A protein surface that mixes charge with grease is an awkward thing to grip. The site considered here, on the small redox protein thioredoxin, set acidic side chains right beside isoleucines, a leucine and a methionine. A binder had to cover the oily parts without stranding the charges away from water. The candidate was an antibody Fv, edited step by step, with each variant compared against the running best. Nothing was tested at the bench, so all structures and effects on binding are computed predictions.

The target sequence: MIIRVLGTGCPKCKKTYENVKKAVEELGIDAEILKVEDIDKISEWIMLTPGVVFDNVVVFEGKVPTVEEIKRELKKYLEKKD

The starting antibody: VH: QVQLVQSGAEVKKPGSSVKVSCKASGGIVRNFNISWVRQAPGQGLEWMGWINPARGSTNYAQKFQGRVIITADESSNTAYMELNSLKSEDTAVYYCAKRWSPLDDDYEDYPPGALHIWGQGTMVTVSS VL: DIVLTQTPLSLPVSLGDQASISCRSSQSFLYSNSSSSLHWYLQKPGQSPKLLIYKVSNRFSGVPDRFSGSGSGTDFTLKISRVEAEDLGVYFCSQLSEYLQRTFGAGTKLELK

In silico complex, binder last:
């Protein structure tokens, strides 16, 4: 799966990326984590930074999600994919 | 071809509210990011905010925060901008505009971040 | 907030002249890549604005090749190699901030001498 972290690389965006990376690692999920830092491309997905997208589904917008919040949403997303 | 058609001109008194509509055709408003931009007579363009109708997410310009409400109604395929507590300084033409919104990852064929389709504008006059 | 400063505010020309319009952004994109969210619009009298150039230098569909955009960082330029009557109107630059706020420049009126 592809996970996009949407943000310009500000401190909130960096923390979001770290938390996503940790959540993926703790669940042992095979995922490619991409940073999206082009503001015009970010604005295609969200109205407020930072954001997190699972494949084509925006799961977080305008907050820094915790590792546990990301893990919960990952489990939920992967179950629906079945 | 996507088109945006706005409601007609309005004359309002100070302290009242206005709600301008922006009806989409040739596409589904749920799939659009809709901006509202105004232009006072003889003045430049002023961005007011935008909406992602699918998520119901909004982002408002700081100047209008607390006075503007941007919404979308999927059943009528229409976006709305409501401006409250009107003053004479709010006399302007109000435009809705949509950015290019491809859902695939081929970005070479579209203008990311740009407003490429505009409504015809709605004149709102605020006078006592 | 971003402030976009356009110069000149009025640009009188003769048909066939070259024209050059400047846009300076108060925003430094400290965290983003070098791609700039700088767009140009043309508004003719009594009409809605129309997209002309997106992301600094890309001509939108149907825009003649006499229009070119350039710039980087905070300084951007729109050039018209040979002004035609249909090019007259007000030109606006526009940019998204790192907080997804859009701003327009004050406009440059391209008009006949």
């Amino acid at each position: 799966m592809i996970i996009r972290v949407l943000g310009t690389g500000c401190p909130k965006c960096k923390k979001t990326y770290e938390n996503v990376k940790k959540a993926v690692e703790e669940l042992g999920i095979d995922a490619e984590i991409l940073k999206v830092e082009d503001i015009d491309k970010i604005s295609e997905w969200i109205m407020l930074t930072p954001g997190v997208v699972f494949d084509n589904v925006v799961v977080f917008e305008g907050k820094v999600p915790t590792v546990e919040e990301i893990k919960r949403e990952l489990k939920k997303y992967l179950e629906k994919k079945d | 071809q996507v088109q945006l058609v706005q409601s007609g001109a309005e004359v309002k008194k100070p302290g009242s509210s206005v709600k301008v509509s922006c009806k989409a055709s040739g596409g589904i408003v749920r799939n659009f990011n809709i901006s509202w931009v105004r232009q006072a007579p003889g003045q430049g363009l002023e961005w007011m905010g935008w909406i992602n109708p699918a998520r119901g997410s909004t982002n408002y310009a700081q100047k209008f925060q607390g006075r503007v409400i941007i919404t979308a109604d999927e059943s009528s395929n229409t976006a709305y901008m409501e401006l409250n507590s009107l003053k004479s300084e709010d006399t302007a033409v109000y435009y809705c505009a949509k950015r290019w919104s491809p859902l695939d990852d081929d970005y070479e064929d579209y203008p990311p971040g740009a407003l490429h389709i505009w409504g015809q504008g709605t004149m709102v006059t605020v006078s006592s | 907030d971003i402030v976009l400063t356009q110069t000149p505010l009025s640009l009188p020309v003769s048909l066939g002249d070259q024209a050059s319009i400047s846009c300076r952004s108060s925003q430094s994109f400290l965290y983003s890549n070098s791609s700039s969210s700088l767009h140009w619009y043309l508004q003719k009298p009594g009409q809605s604005p129309k997209l002309l150039i997106y992301k600094v230098s890309n001509r939108f569909s149907g825009v003649p090749d006499r229009f070119s955009g350039s710039g980087s960082g905070t300084d951007f330029t729109l050039k018209i190699s040979r002004v035609e009557a249909e090019d007259l109107g007000v030109y606006f630059c526009s940019q998204l901030s790192e907080y997804l706020q859009r701003t327009f420049g004050a406009g440059t009126k391209l008009e006949l001498k």

Residues are numbered sequentially along each chain, without a standard antibody scheme. At the start, the heavy chain's second loop lay against the target's Met47 and reached its Val58 and Glu61, while the third approached its Ser43 and Glu44. The light chain met the target around Thr8, Ile39 and Asp40, and along the stretch from Ile46 to Thr49.

The first step changed light serine 37 to threonine and light leucine 96 to lysine. The serine had hydrogen-bonded to the target's Asp40, and the leucine had rested against its Ile39. The variant ranked far worse, and no reliable bound structure emerged. Putting a charge against an isoleucine may have been costly, but the two edits could not be judged separately.

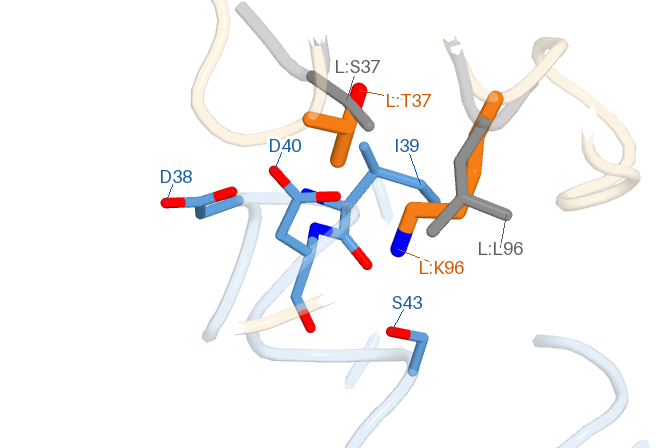
Light leucine 96 to lysine and serine 37 to threonine, overlaid on the earlier pose near target Asp38, Ile39, Asp40 and Ser43, with old side chains gray, new ones orange and target residues blue. Here and below, any dashes link polar atoms that lie close in one sampled model; only those that persist from model to model count as bonds in the text.

Next came light serine 36 to tyrosine, at a position that only grazed the target's Asp40. The ranking was about the same. The tyrosine also just brushed Asp40, and light Tyr31 lost contact with the target's Cys10. This position probably lay too near the rim for a ring to find a partner.

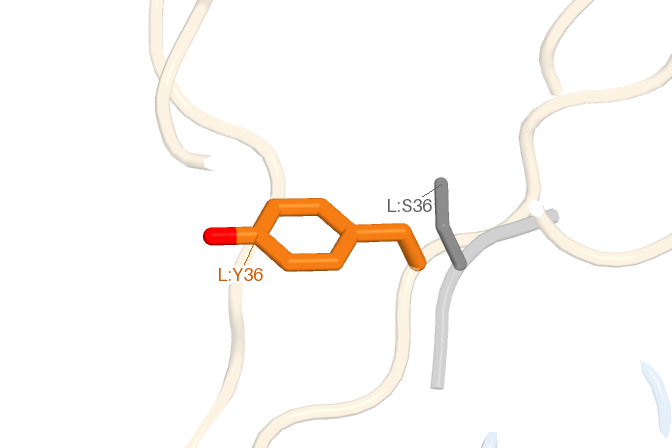
Light serine 36 to tyrosine, with no target residue near enough to draw.

Step three took light leucine 100 to serine. The leucine had nestled among the target's Ile39, Ser43, Ile46, Met47, Leu48 and Thr49. Predicted binding was far worse, and the antibody had no dependable pose. A small polar side chain presumably could not fill that largely hydrophobic patch.

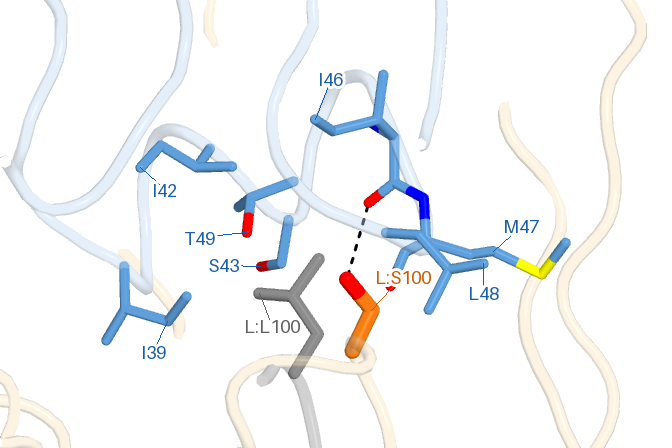
Light leucine 100 to serine, among target Ile39, Ile46, Met47, Leu48 and their neighbours.

Heavy proline 102, which had no consistent contact with the target, was then changed to arginine. This variant ranked about level with the running best. The arginine formed a salt bridge with the target's Glu44 and lay against Glu44 and Trp45. Exposed salt bridges often gain little over interactions with water, which may explain the tie.

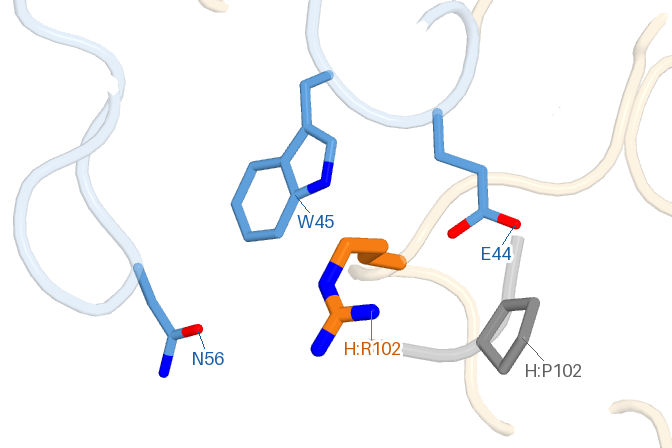
Heavy proline 102 to arginine, beside target Glu44, Trp45 and Asn56.

Step five paired heavy tyrosine 107 to aspartate with heavy proline 112 to isoleucine. The tyrosine had no stable contact, and the proline skimmed the target's Asp40 and Glu44. The pair ranked worse. Ile112 pressed against both acids, Asp107 found no partner, and heavy Ser57 lost its packing against the target's Met47. An oily group may have been poor company for carboxylates, though either edit could have been responsible.

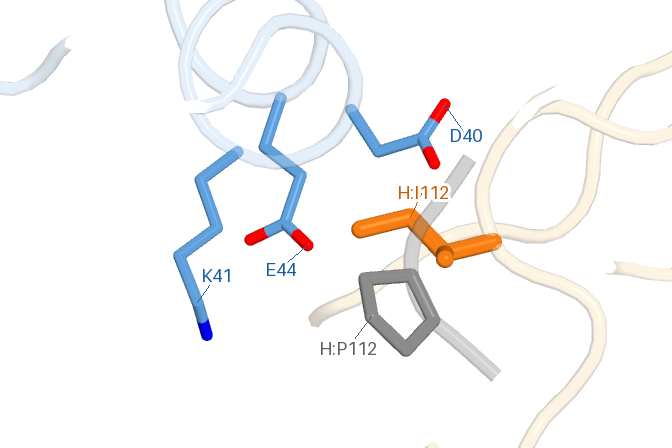
Heavy proline 112 to isoleucine, near target Asp40, Lys41 and Glu44.

The sixth step changed light leucine 100 to threonine, again in the patch around the target's Ile39 and Met47. It was predicted to bind far worse, with no trustworthy placement of the antibody. Threonine has one more carbon than serine, but it was probably still too short and polar to replace leucine.

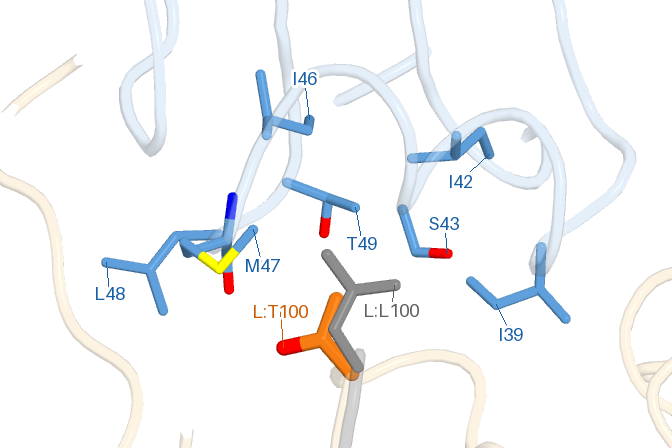
Light leucine 100 to threonine, overlaid on the earlier pose among target Ile39, Ile46, Met47, Leu48 and their neighbours.

In step seven, heavy arginine 99 became proline. The arginine had hydrogen-bonded to the target's Ser43 and the backbone of Asp40, and had leaned on Ser43 and Glu44. The variant ranked better and became the running best. Pro99 only grazed Glu44, but heavy Pro112 now settled against the target's Asp40 and Lys41. Removing a long, charged side chain may have let the loop sit more comfortably, outweighing the lost hydrogen bonds.

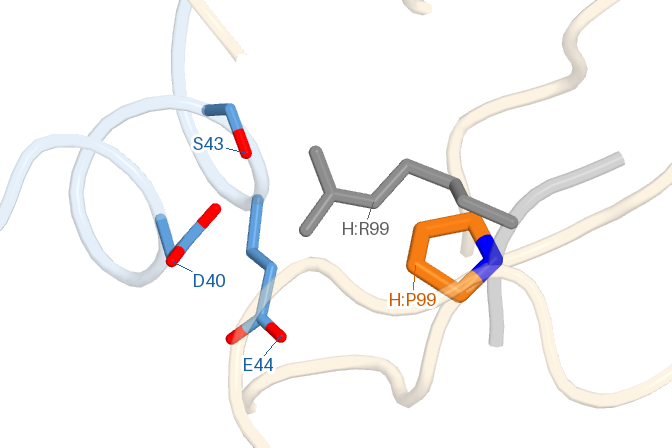
Heavy arginine 99 to proline, near target Asp40, Ser43 and Glu44.

With Pro99 in place, heavy leucine 103 went to valine and light leucine 100 to tyrosine. The former had touched the target's Asn56, and the latter still occupied the hydrophobic patch. This combination ranked far worse and yielded no convincing complex. The valine's share was unknown, but together with the serine and threonine results, it suggested that the patch suited leucine's particular size and nonpolar shape.

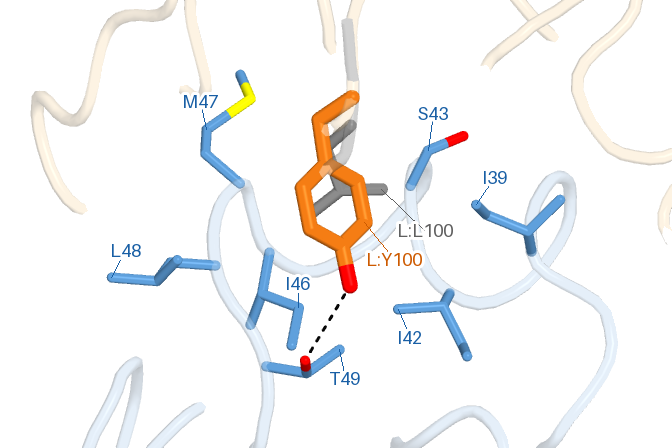
Light leucine 100 to tyrosine, among target Ile39, Ile46, Met47, Leu48 and their neighbours.

Step nine tried heavy tyrosine 107 to aspartate alone. In the running best, this tyrosine lay against the target's Glu44 and hydrogen-bonded to it. Predicted binding hardly changed. Asp107 made no lasting contact, but heavy Tyr110 moved against Glu44, perhaps compensating amid other small shifts. This cast suspicion on Ile112 in step five, although the background had changed since.

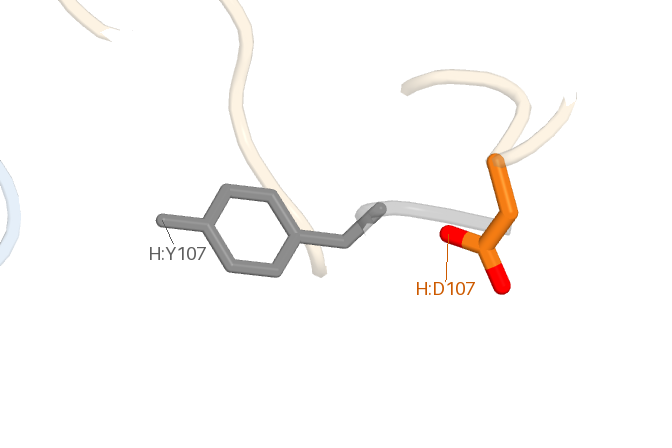
Heavy tyrosine 107 to aspartate, with the old binder overlaid on the new pose and no target residue near enough to draw.

The tenth step combined heavy tyrosine 107 to aspartate with heavy tryptophan 100 to glycine. The tyrosine held the target's Glu44, which the tryptophan only brushed. Again the ranking was essentially unchanged. Gly100 grazed Glu44 and Asp107 had no partner, while light Phe29 and Tyr31 gained contacts with the target's Ile39 and Pro11, respectively. Neither replaced ring seemed essential in this background.

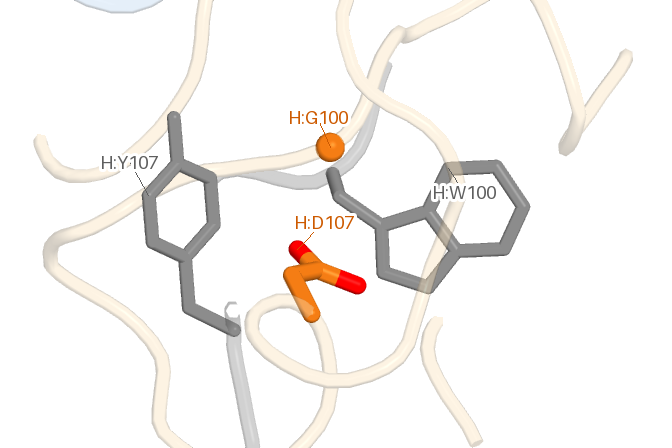
Heavy tyrosine 107 to aspartate and tryptophan 100 to glycine, with the old binder overlaid on the new pose and no target residue within drawing range.

Step eleven changed heavy proline 99 to serine and heavy aspartate 106 to tyrosine. The proline had just reached the target's Glu44, and the aspartate had no regular contact. The result was predicted to bind far better, and both edits joined the running best. Neither new residue touched the target consistently, so direct contacts did not explain the gain. Elsewhere, heavy Trp100 settled against Glu44, heavy Tyr110 hydrogen-bonded to the target's Lys41, and heavy Arg55 took over from heavy Asn52 in bonding to the backbone of the target's Trp45. A reshaped loop or less negative charge near an acidic surface might have helped, but neither edit was tested alone.

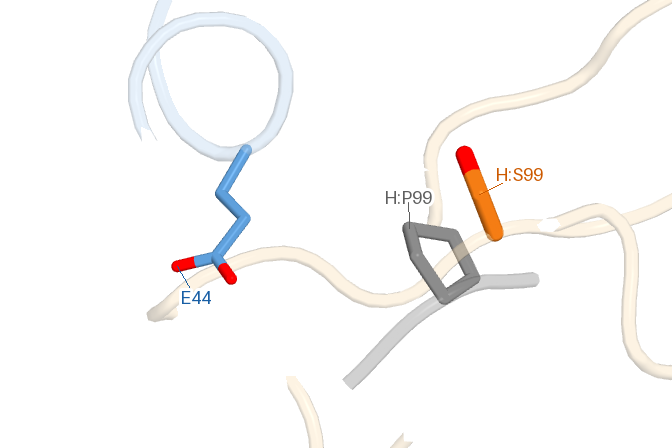
Heavy proline 99 to serine, near target Glu44.

Heavy tryptophan 50 to serine followed, replacing a ring that had lain against the target's Ser43 and Met47. The variant ranked better and took over as the running best. Ser50 scarcely reached Met47, but heavy Asn33 now met that methionine, and light Ser32 gained contact with the target's Thr8. The bulky ring may have been hindering a closer fit.

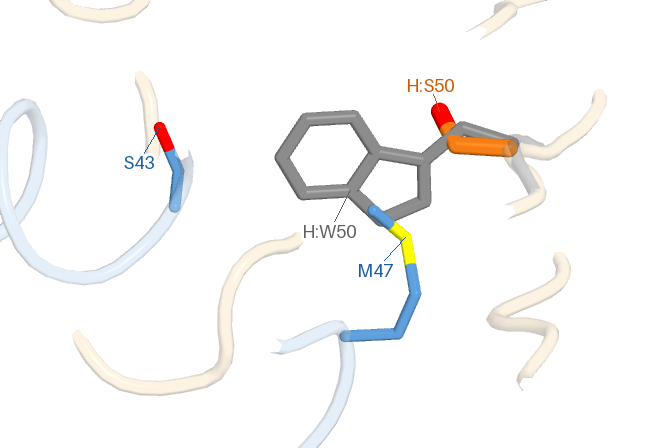
Heavy tryptophan 50 to serine, beside target Ser43 and Met47.

Step thirteen made heavy serine 101 to asparagine and light leucine 96 to arginine. The serine had skimmed the target's Glu44, and the leucine sat against its Ile39. Predicted binding was far worse. Asn101 remained marginal, while Arg96 contacted Ile39 and hydrogen-bonded to the target's Ser43. However, light Leu100 lost Ile39, heavy Pro112 lost the target's Asp40, and light Glu98 lost a hydrogen bond to its Thr8. As with the earlier lysine, a long cation may have disturbed the hydrophobic patch, though neither was tried alone.

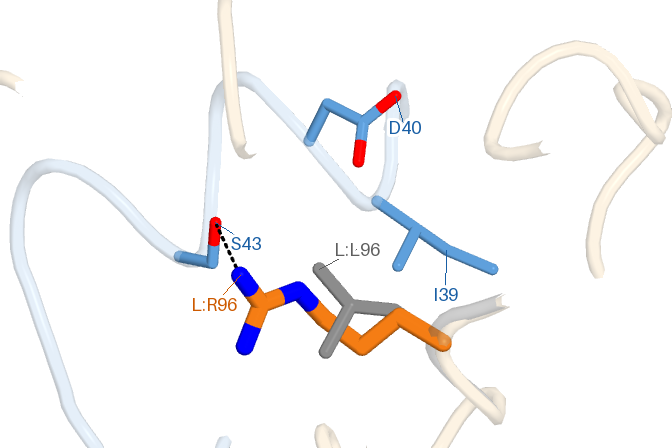
Light leucine 96 to arginine, near target Ile39, Asp40 and Ser43.

Then heavy serine 101 went to leucine and light serine 97 to aspartate. These serines had only brushed the target's Glu44 and Ile39, respectively. The variant ranked worse. Both replacements stayed equally peripheral, yet light Ser37 lost its hydrogen bond to the target's Asp40, heavy Trp100 left Glu44, and light Ser32 left the target's Thr8. The harm was probably indirect and could not be assigned to one edit.

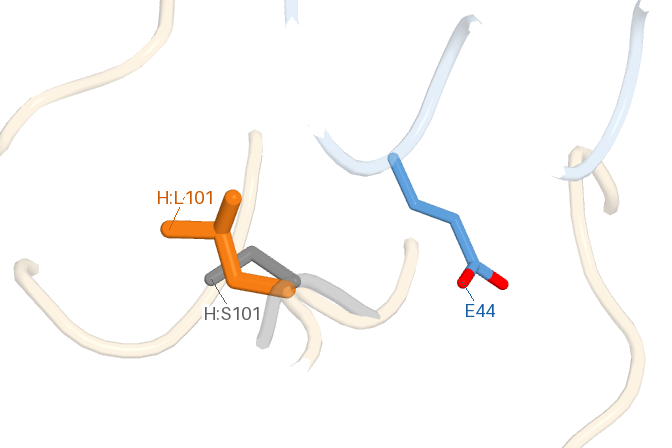
Heavy serine 101 to leucine, near target Glu44.

Step fifteen changed heavy proline 102 to serine, at a position that by now rested on the target's Glu44 and Trp45. It ranked about even with the running best. Ser102 kept the Trp45 contact and made a backbone-to-backbone hydrogen bond with Glu44, while heavy Asn33 lost its bond to the Glu44 backbone. The trade apparently cancelled out, and the proline stayed.

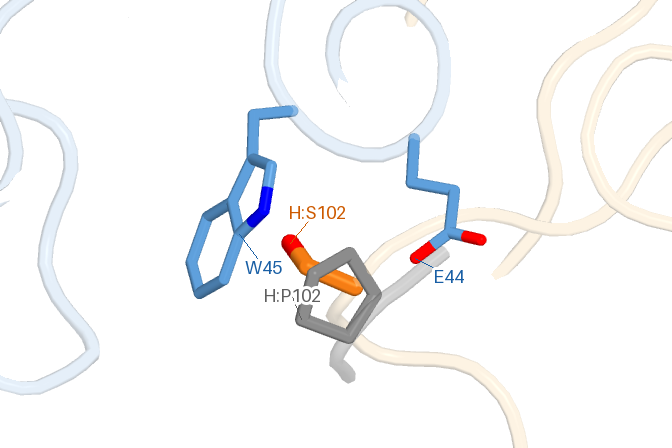
Heavy proline 102 to serine, beside target Glu44 and Trp45.

The best design overall came from step twelve. It ranked far better than the start and had a confidently predicted interface. It differed only in the heavy chain: tryptophan 50 to serine, arginine 99 to serine by way of proline, and aspartate 106 to tyrosine.

Its sequence: VH: QVQLVQSGAEVKKPGSSVKVSCKASGGIVRNFNISWVRQAPGQGLEWMGSINPARGSTNYAQKFQGRVIITADESSNTAYMELNSLKSEDTAVYYCAKSWSPLDDYYEDYPPGALHIWGQGTMVTVSS VL: DIVLTQTPLSLPVSLGDQASISCRSSQSFLYSNSSSSLHWYLQKPGQSPKLLIYKVSNRFSGVPDRFSGSGSGTDFTLKISRVEAEDLGVYFCSQLSEYLQRTFGAGTKLELK

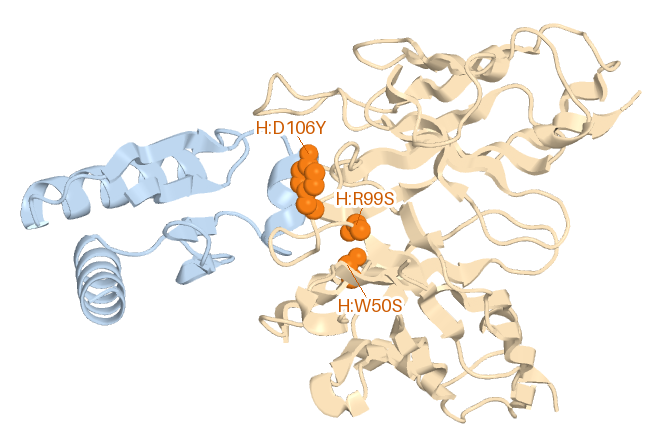
The final complex, with the target pale blue, the binder pale orange and side chains that differ from the start as orange spheres.

For this target, the predictions favored a hydrophobic anchor surrounded by polar partners. Light Leu100 filled the patch formed by the target's Ile39, Ile42, Ile46, Met47 and Leu48, with light Leu96 alongside on Ile39. Light Ser37, His39 and Lys55 answered the target's Asp40, with the lysine also reaching Asp38. Heavy Arg55 and Ser57 met the target's Glu61, and heavy Asn33 and Asn59 bonded to its backbone while helping to cover Met47. Those polar contacts were observed in the models, but none was tested by a lone edit. Heavy Trp100, Pro102, Tyr110 and Pro112 covered the target's helix from Asp40 to Trp45, where several substitutions made little difference.

The predictions also favored small side chains at heavy 50 and 99, with serine 99 accompanied by tyrosine 106. They argued against small polar residues at light 100 and, less certainly, against tyrosine there, positive charge at light 96 and isoleucine at heavy 112. Extra contacts were no guarantee of a better rank, and the predicted gains came with edits that seemed to let neighbouring residues fit better.